# Designing a minibinder against HypA

An exposed strand edge offers backbone hydrogen bonds to almost any strand that lines up with it, so a binder must find its specificity in the side chains. On the hydrogenase maturation factor HypA from Acidobacteriota bacterium, such an edge mixes hydrophobic and charged residues and lies beside a helix. The starting minibinder, 66 residues long, pairs a strand with the edge and lays its own helix alongside.

Target sequence: MEPWIQEFKLHELSIVSSVLDQLDELKKQHEGAVFSKVGLRVGELAGVDVDCLRFGFEAVVKDTHWERLALEIEQVPRRQRCPACSEEFRAENWATTCPKCGETETVVVAGQELEIAYVEVEE

Starting binder: GPRLRFRAELLSSRDVDDRVEVVIRVSRIGTDRYLDFTITFPGELDERLFRILYIAIDRGKERLRQ

Every structure and binding outcome here comes from computation, and none has been measured. Mutations are always in the binder, and each variant is built on the current lead and compared with it.

## The binder helix

Problem: Can D46->S + R51->P be regarded as beneficial for predicted binding?

Solution: Yes, and both mutations enter the lead. Before and after, position 46 grazes target Q22 and position 51 rests on target L26, while binder L53 now loses target Y118. The contacts do not explain the gain, and neither mutation can be credited alone.

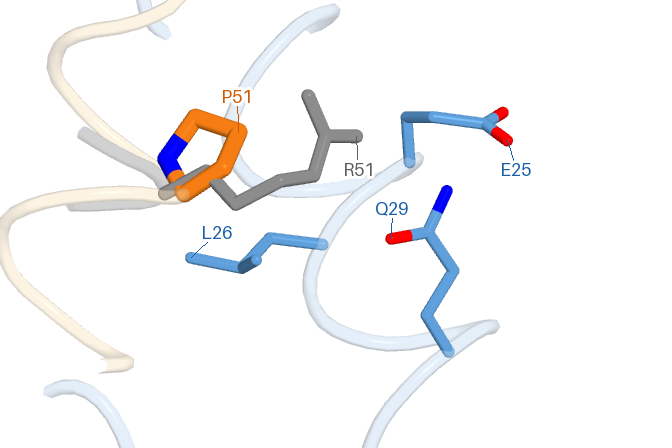
R51->P near target E25, L26 and Q29, with the old side chain gray, the new one orange and target residues blue. Throughout, dashed lines are the polar contacts of just the one model drawn; the discussion ignores those that don't recur across predictions.

Problem: Would Y54->M be expected to bind less well than the current lead?

Solution: Yes, weaker binding is predicted. Methionine keeps target L26, H30 and F35 but loses A33 and V121, and binder F50 trades target V38 for L26. A flat aromatic ring probably covers this broad patch better than a flexible chain.

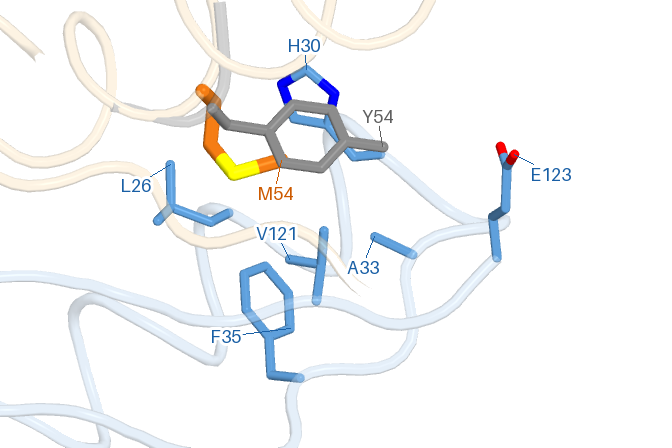
Y54->M with target L26, H30, A33, F35 and V121.

Problem: Consider P51->L. Does it raise, lower or preserve predicted binding?

Solution: It lowers it. Both residues touch target L26, so the contacts offer no explanation. Proline's constraint on the backbone may matter more than extra hydrophobic bulk.

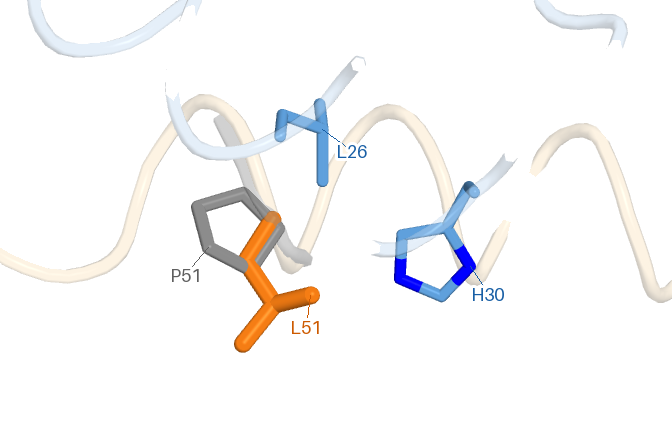
P51->L beside target L26 and H30.

Problem: Is F50->Y beneficial for modelled engagement of the target?

Solution: No, it is strongly detrimental. F50 nestles among target Q22, L23, V38, I116 and V119, whereas tyrosine keeps only Q22 and I116. Binder Y54 also loses target V121. The largely nonpolar pocket probably cannot accommodate a hydroxyl, which needs both room and a hydrogen-bond partner.

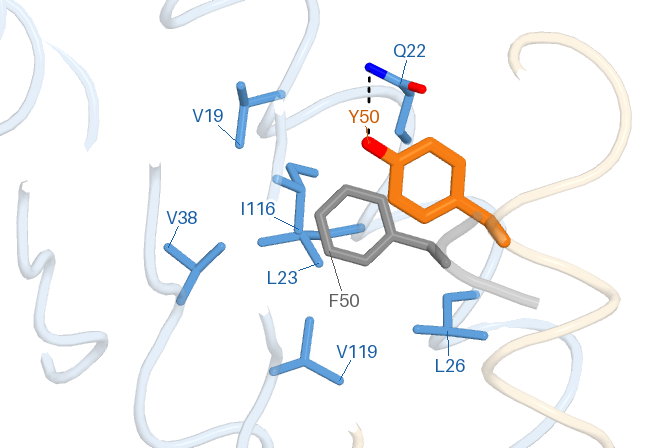
F50->Y among target Q22, L23, V38, I116 and V119.

Problem: Is weaker binding predicted for L53->A + I57->T?

Solution: Yes, predicted binding is far weaker, and the model cannot place this variant reliably. In the lead, L53 covers target V119 and I57 covers target V121. Shrinking one and making the other more polar plausibly removes important hydrophobic packing, though their shares cannot be separated.

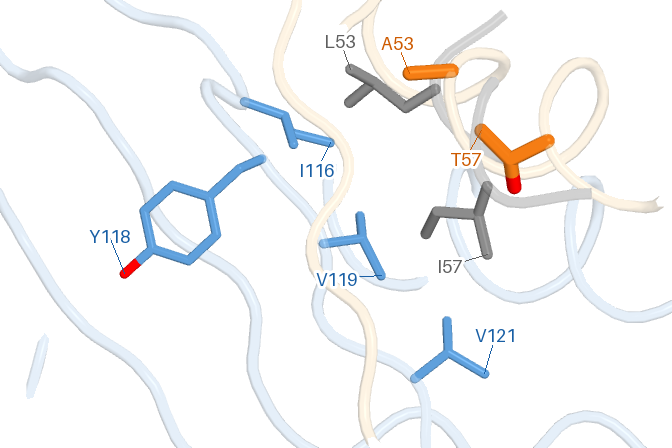
L53->A + I57->T with target I116, Y118, V119 and V121.

Problem: Does L53->M raise, lower or preserve predicted binding?

Solution: It raises it, and M53 joins the lead. Leucine touches only target V119, while methionine also reaches I116 and Y118. Its longer, unbranched chain seems to fit along the target strand more fully.

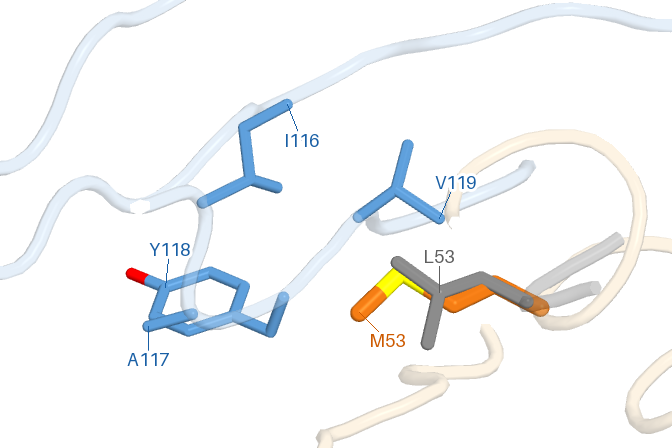
L53->M against target I116, Y118 and V119.

## The paired strands

Problem: Can R3->A + R7->I be considered beneficial in the model?

Solution: No, the pair is highly detrimental. R3 hydrogen-bonds to the backbone of target E122 and lies against E123, but alanine only brushes them. I7 still touches target Y118 and E120, without arginine's salt bridge to E120. Either loss could be responsible.

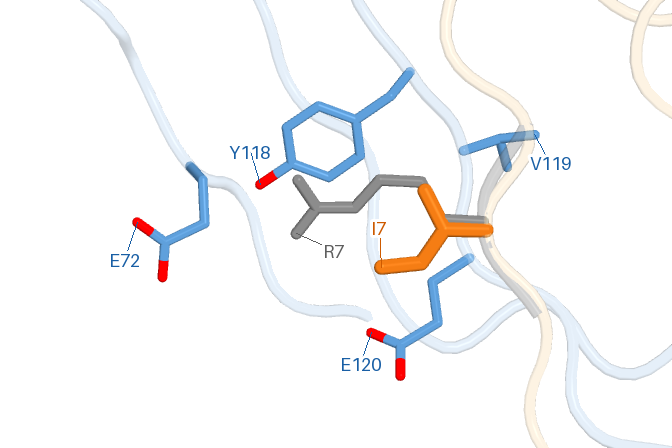
R7->I near target E72, Y118 and E120.

Problem: Should R5->A be expected to bind less well than the current lead?

Solution: No, comparable binding is expected, and the lead keeps R5. Alanine retains contact with target E122, giving up both a salt bridge to target E120 and an unfavorable approach to target K37. These may offset each other, or binder R7 may be partner enough for E120.

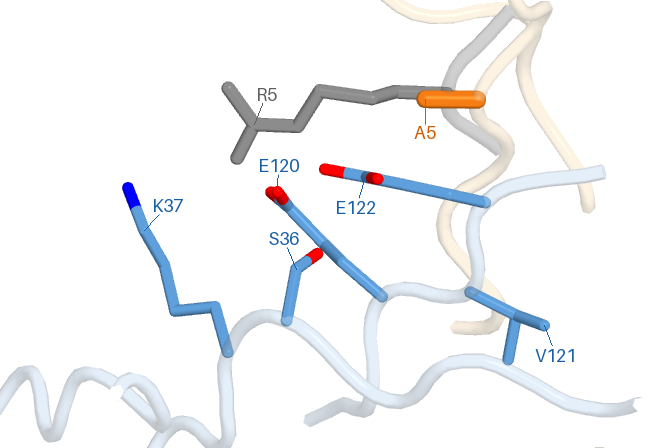
R5->A near target K37, E120 and E122.

Problem: Consider L4->N. What happens to predicted binding?

Solution: It is preserved, and the mutation is not adopted. The backbone hydrogen bond to target E123 survives, and asparagine adds some contact there. Binder R65 replaces K61 as the salt-bridge partner of E123. Position 4 appears to contribute mainly through its backbone.

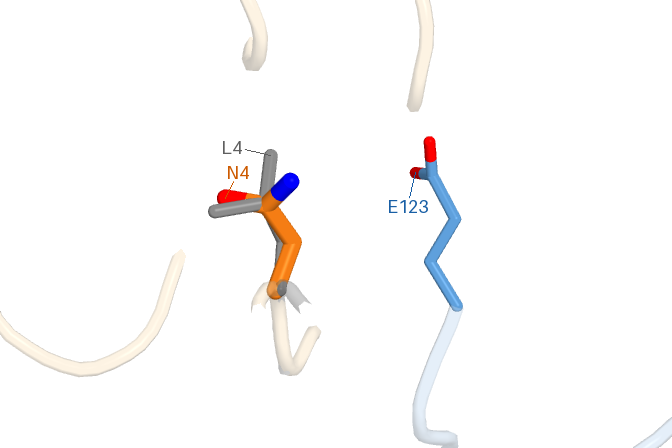
L4->N beside target E123.

Problem: Is L10->W beneficial for predicted engagement?

Solution: No, it is severely detrimental. The backbone bond to target A117 remains, tryptophan reaches target E115, and binder E9 gains a salt bridge with target R41. However, binder M53 loses target I116, suggesting that the large ring disturbs nearby packing.

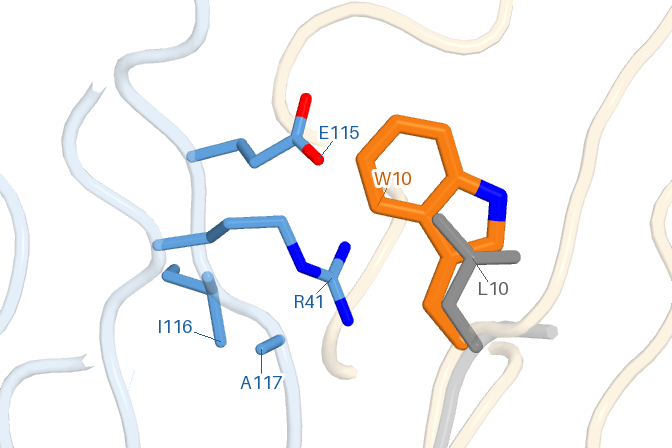
L10->W with target R41, E115, I116 and A117.

Problem: Would weaker binding be expected from L10->I?

Solution: Yes, weaker binding is predicted. The bond to target A117 again holds, but binder M53 loses target I116 and binder F50 loses target V19 and V38, despite new contacts elsewhere. Since an isomer also fares worse, leucine's shape may help seat the binder helix.

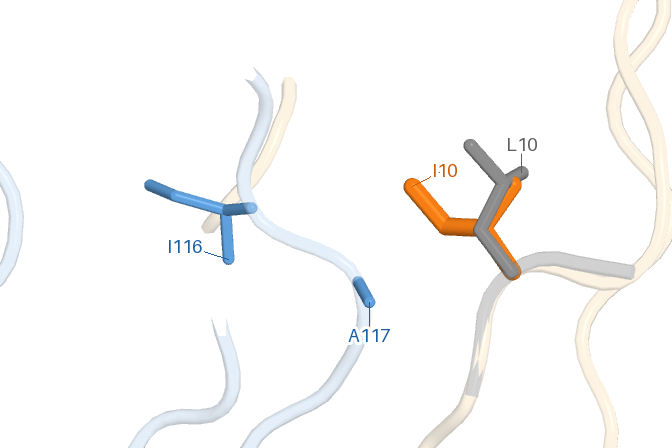
L10->I beside target I116 and A117.

Problem: Does R7->E raise, lower or preserve modelled binding?

Solution: It lowers it sharply, and no dependable bound arrangement emerges. R7 lies across target Y118 and pairs with E120, despite the like charge of target K37 nearby. Glutamate would presumably turn the attraction to E120 into repulsion.

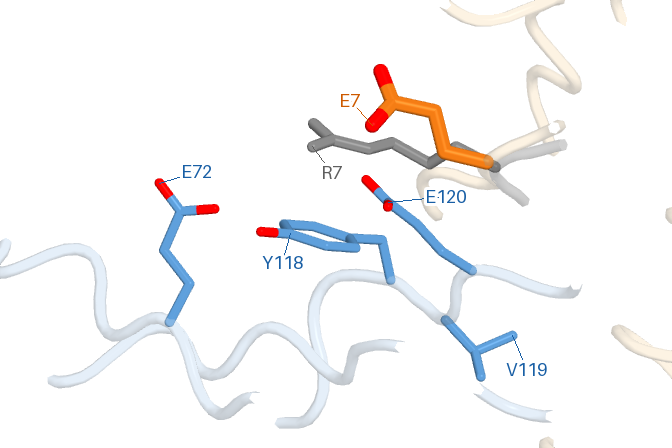
R7->E, laid onto the earlier design's pose, near target E72, Y118 and E120.

## Where the helix meets target I116

Problem: Can L49->I be regarded as beneficial for predicted binding?

Solution: Yes, and I49 is carried forward. Both isomers sit against target I116, and the only contact change is that binder Y54 loses target V121. That does not account for the gain, although branching nearer the backbone may improve the fit.

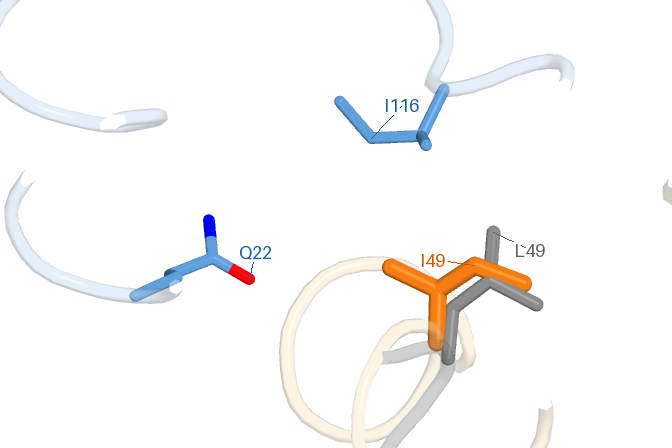
L49->I near target Q22 and I116.

Problem: Would I49->V be expected to bind less well than the current lead?

Solution: No, similar binding is expected, and I49 stays. Valine still touches target I116, and binder Y54 regains target V121. Valine shares isoleucine's branching at the beta carbon, so shape may count more than length here.

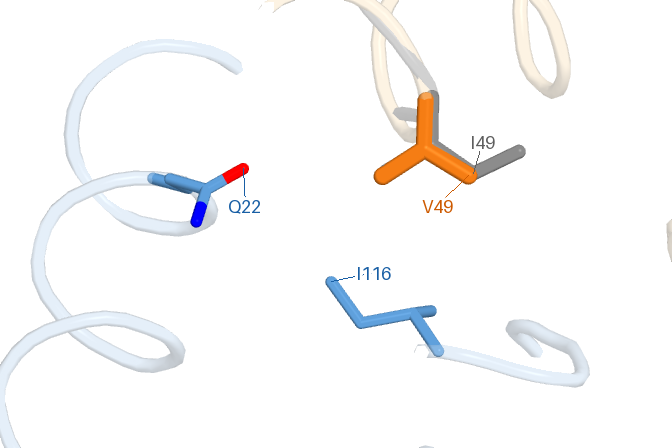
I49->V near target Q22 and I116.

## Side chains along the binder strand

Problem: Consider R7->W. Does it raise, lower or preserve predicted binding?

Solution: It lowers it greatly. Tryptophan keeps target Y118 but loses all contact with E120. Every replacement tried here removes the positive charge and fares far worse, which points to the salt bridge as important.

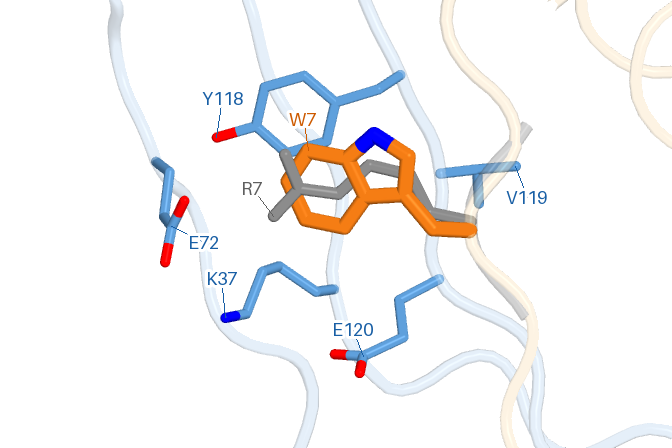
R7->W among target K37, E72, Y118 and E120.

Problem: Is L4->V + A8->Y beneficial in the model?

Solution: No, it is very detrimental. Backbone bonds to target E123 and V119 persist, and Y8 adds contact with target V121. The binder helix gains contacts with target E25, H30 and E123, but I49 loses target I116 and F50 loses target V19. Tyrosine may wedge the helix aside, though V4 could also contribute.

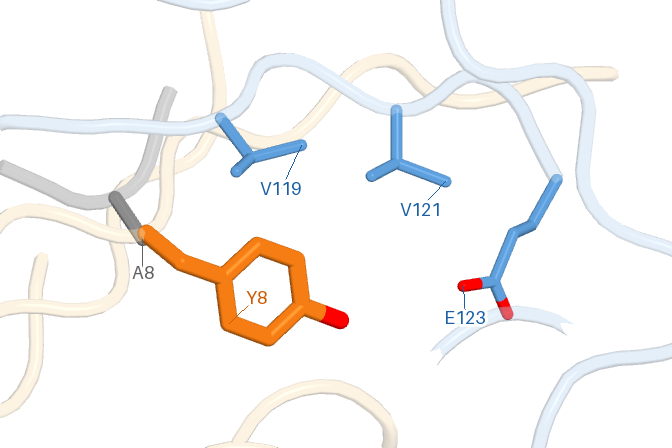
A8->Y with target V119, V121 and E123.

Problem: Is weaker binding predicted for E9->L?

Solution: No, about the same binding is predicted, so E9 remains. Either side chain rests on target Y118, and binder Y54 picks up a contact with target E123. Charge at position 9 seems to matter little.

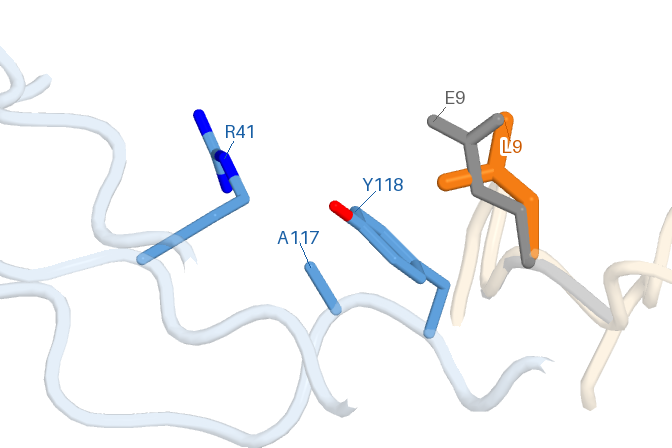
E9->L near target R41, A117 and Y118.

## What the target wants

The best design overall carries D46->S + L49->I + R51->P + L53->M. It is predicted to bind far better than the starting design, with a confidently modelled interface.

Final binder: GPRLRFRAELLSSRDVDDRVEVVIRVSRIGTDRYLDFTITFPGELSERIFPIMYIAIDRGKERLRQ

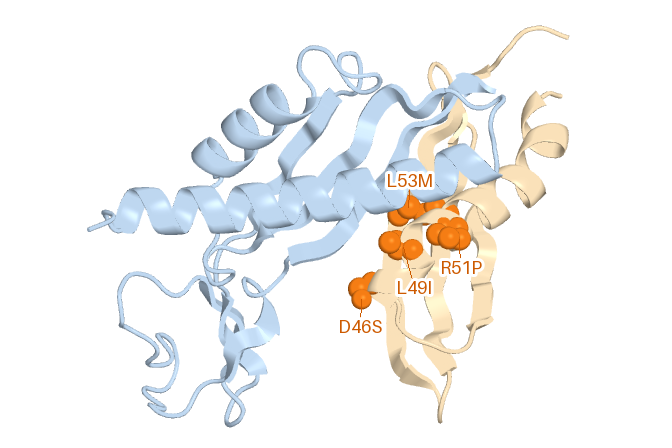
The whole final complex, with the target pale blue, the binder pale orange and side chains that differ from the start as orange spheres.

The predictions favor a binder strand whose positions 4, 6, 8 and 10 pair through the backbone with target E123, V121, V119 and A117. Along it, they favor arginine at 7 for target E120 and leucine at 10. Positions 4, 5 and 9 tolerate the single mutations tried.

On the binder helix, they favor phenylalanine at 50 in the nonpolar pocket, methionine at 53 across target I116, Y118 and V119, and tyrosine at 54 over target L26, H30 and F35. Isoleucine or valine suits position 49, and proline does better than leucine at 51. Keeping R3, A8, S46 and I57 is prudent, although these are tested only in pairs.

The changes to avoid, according to the models, are a hydroxyl on the ring at 50, loss of the positive charge at 7, added bulk or beta branching at 10, and thinning the hydrophobic cover at 53 and 57 together.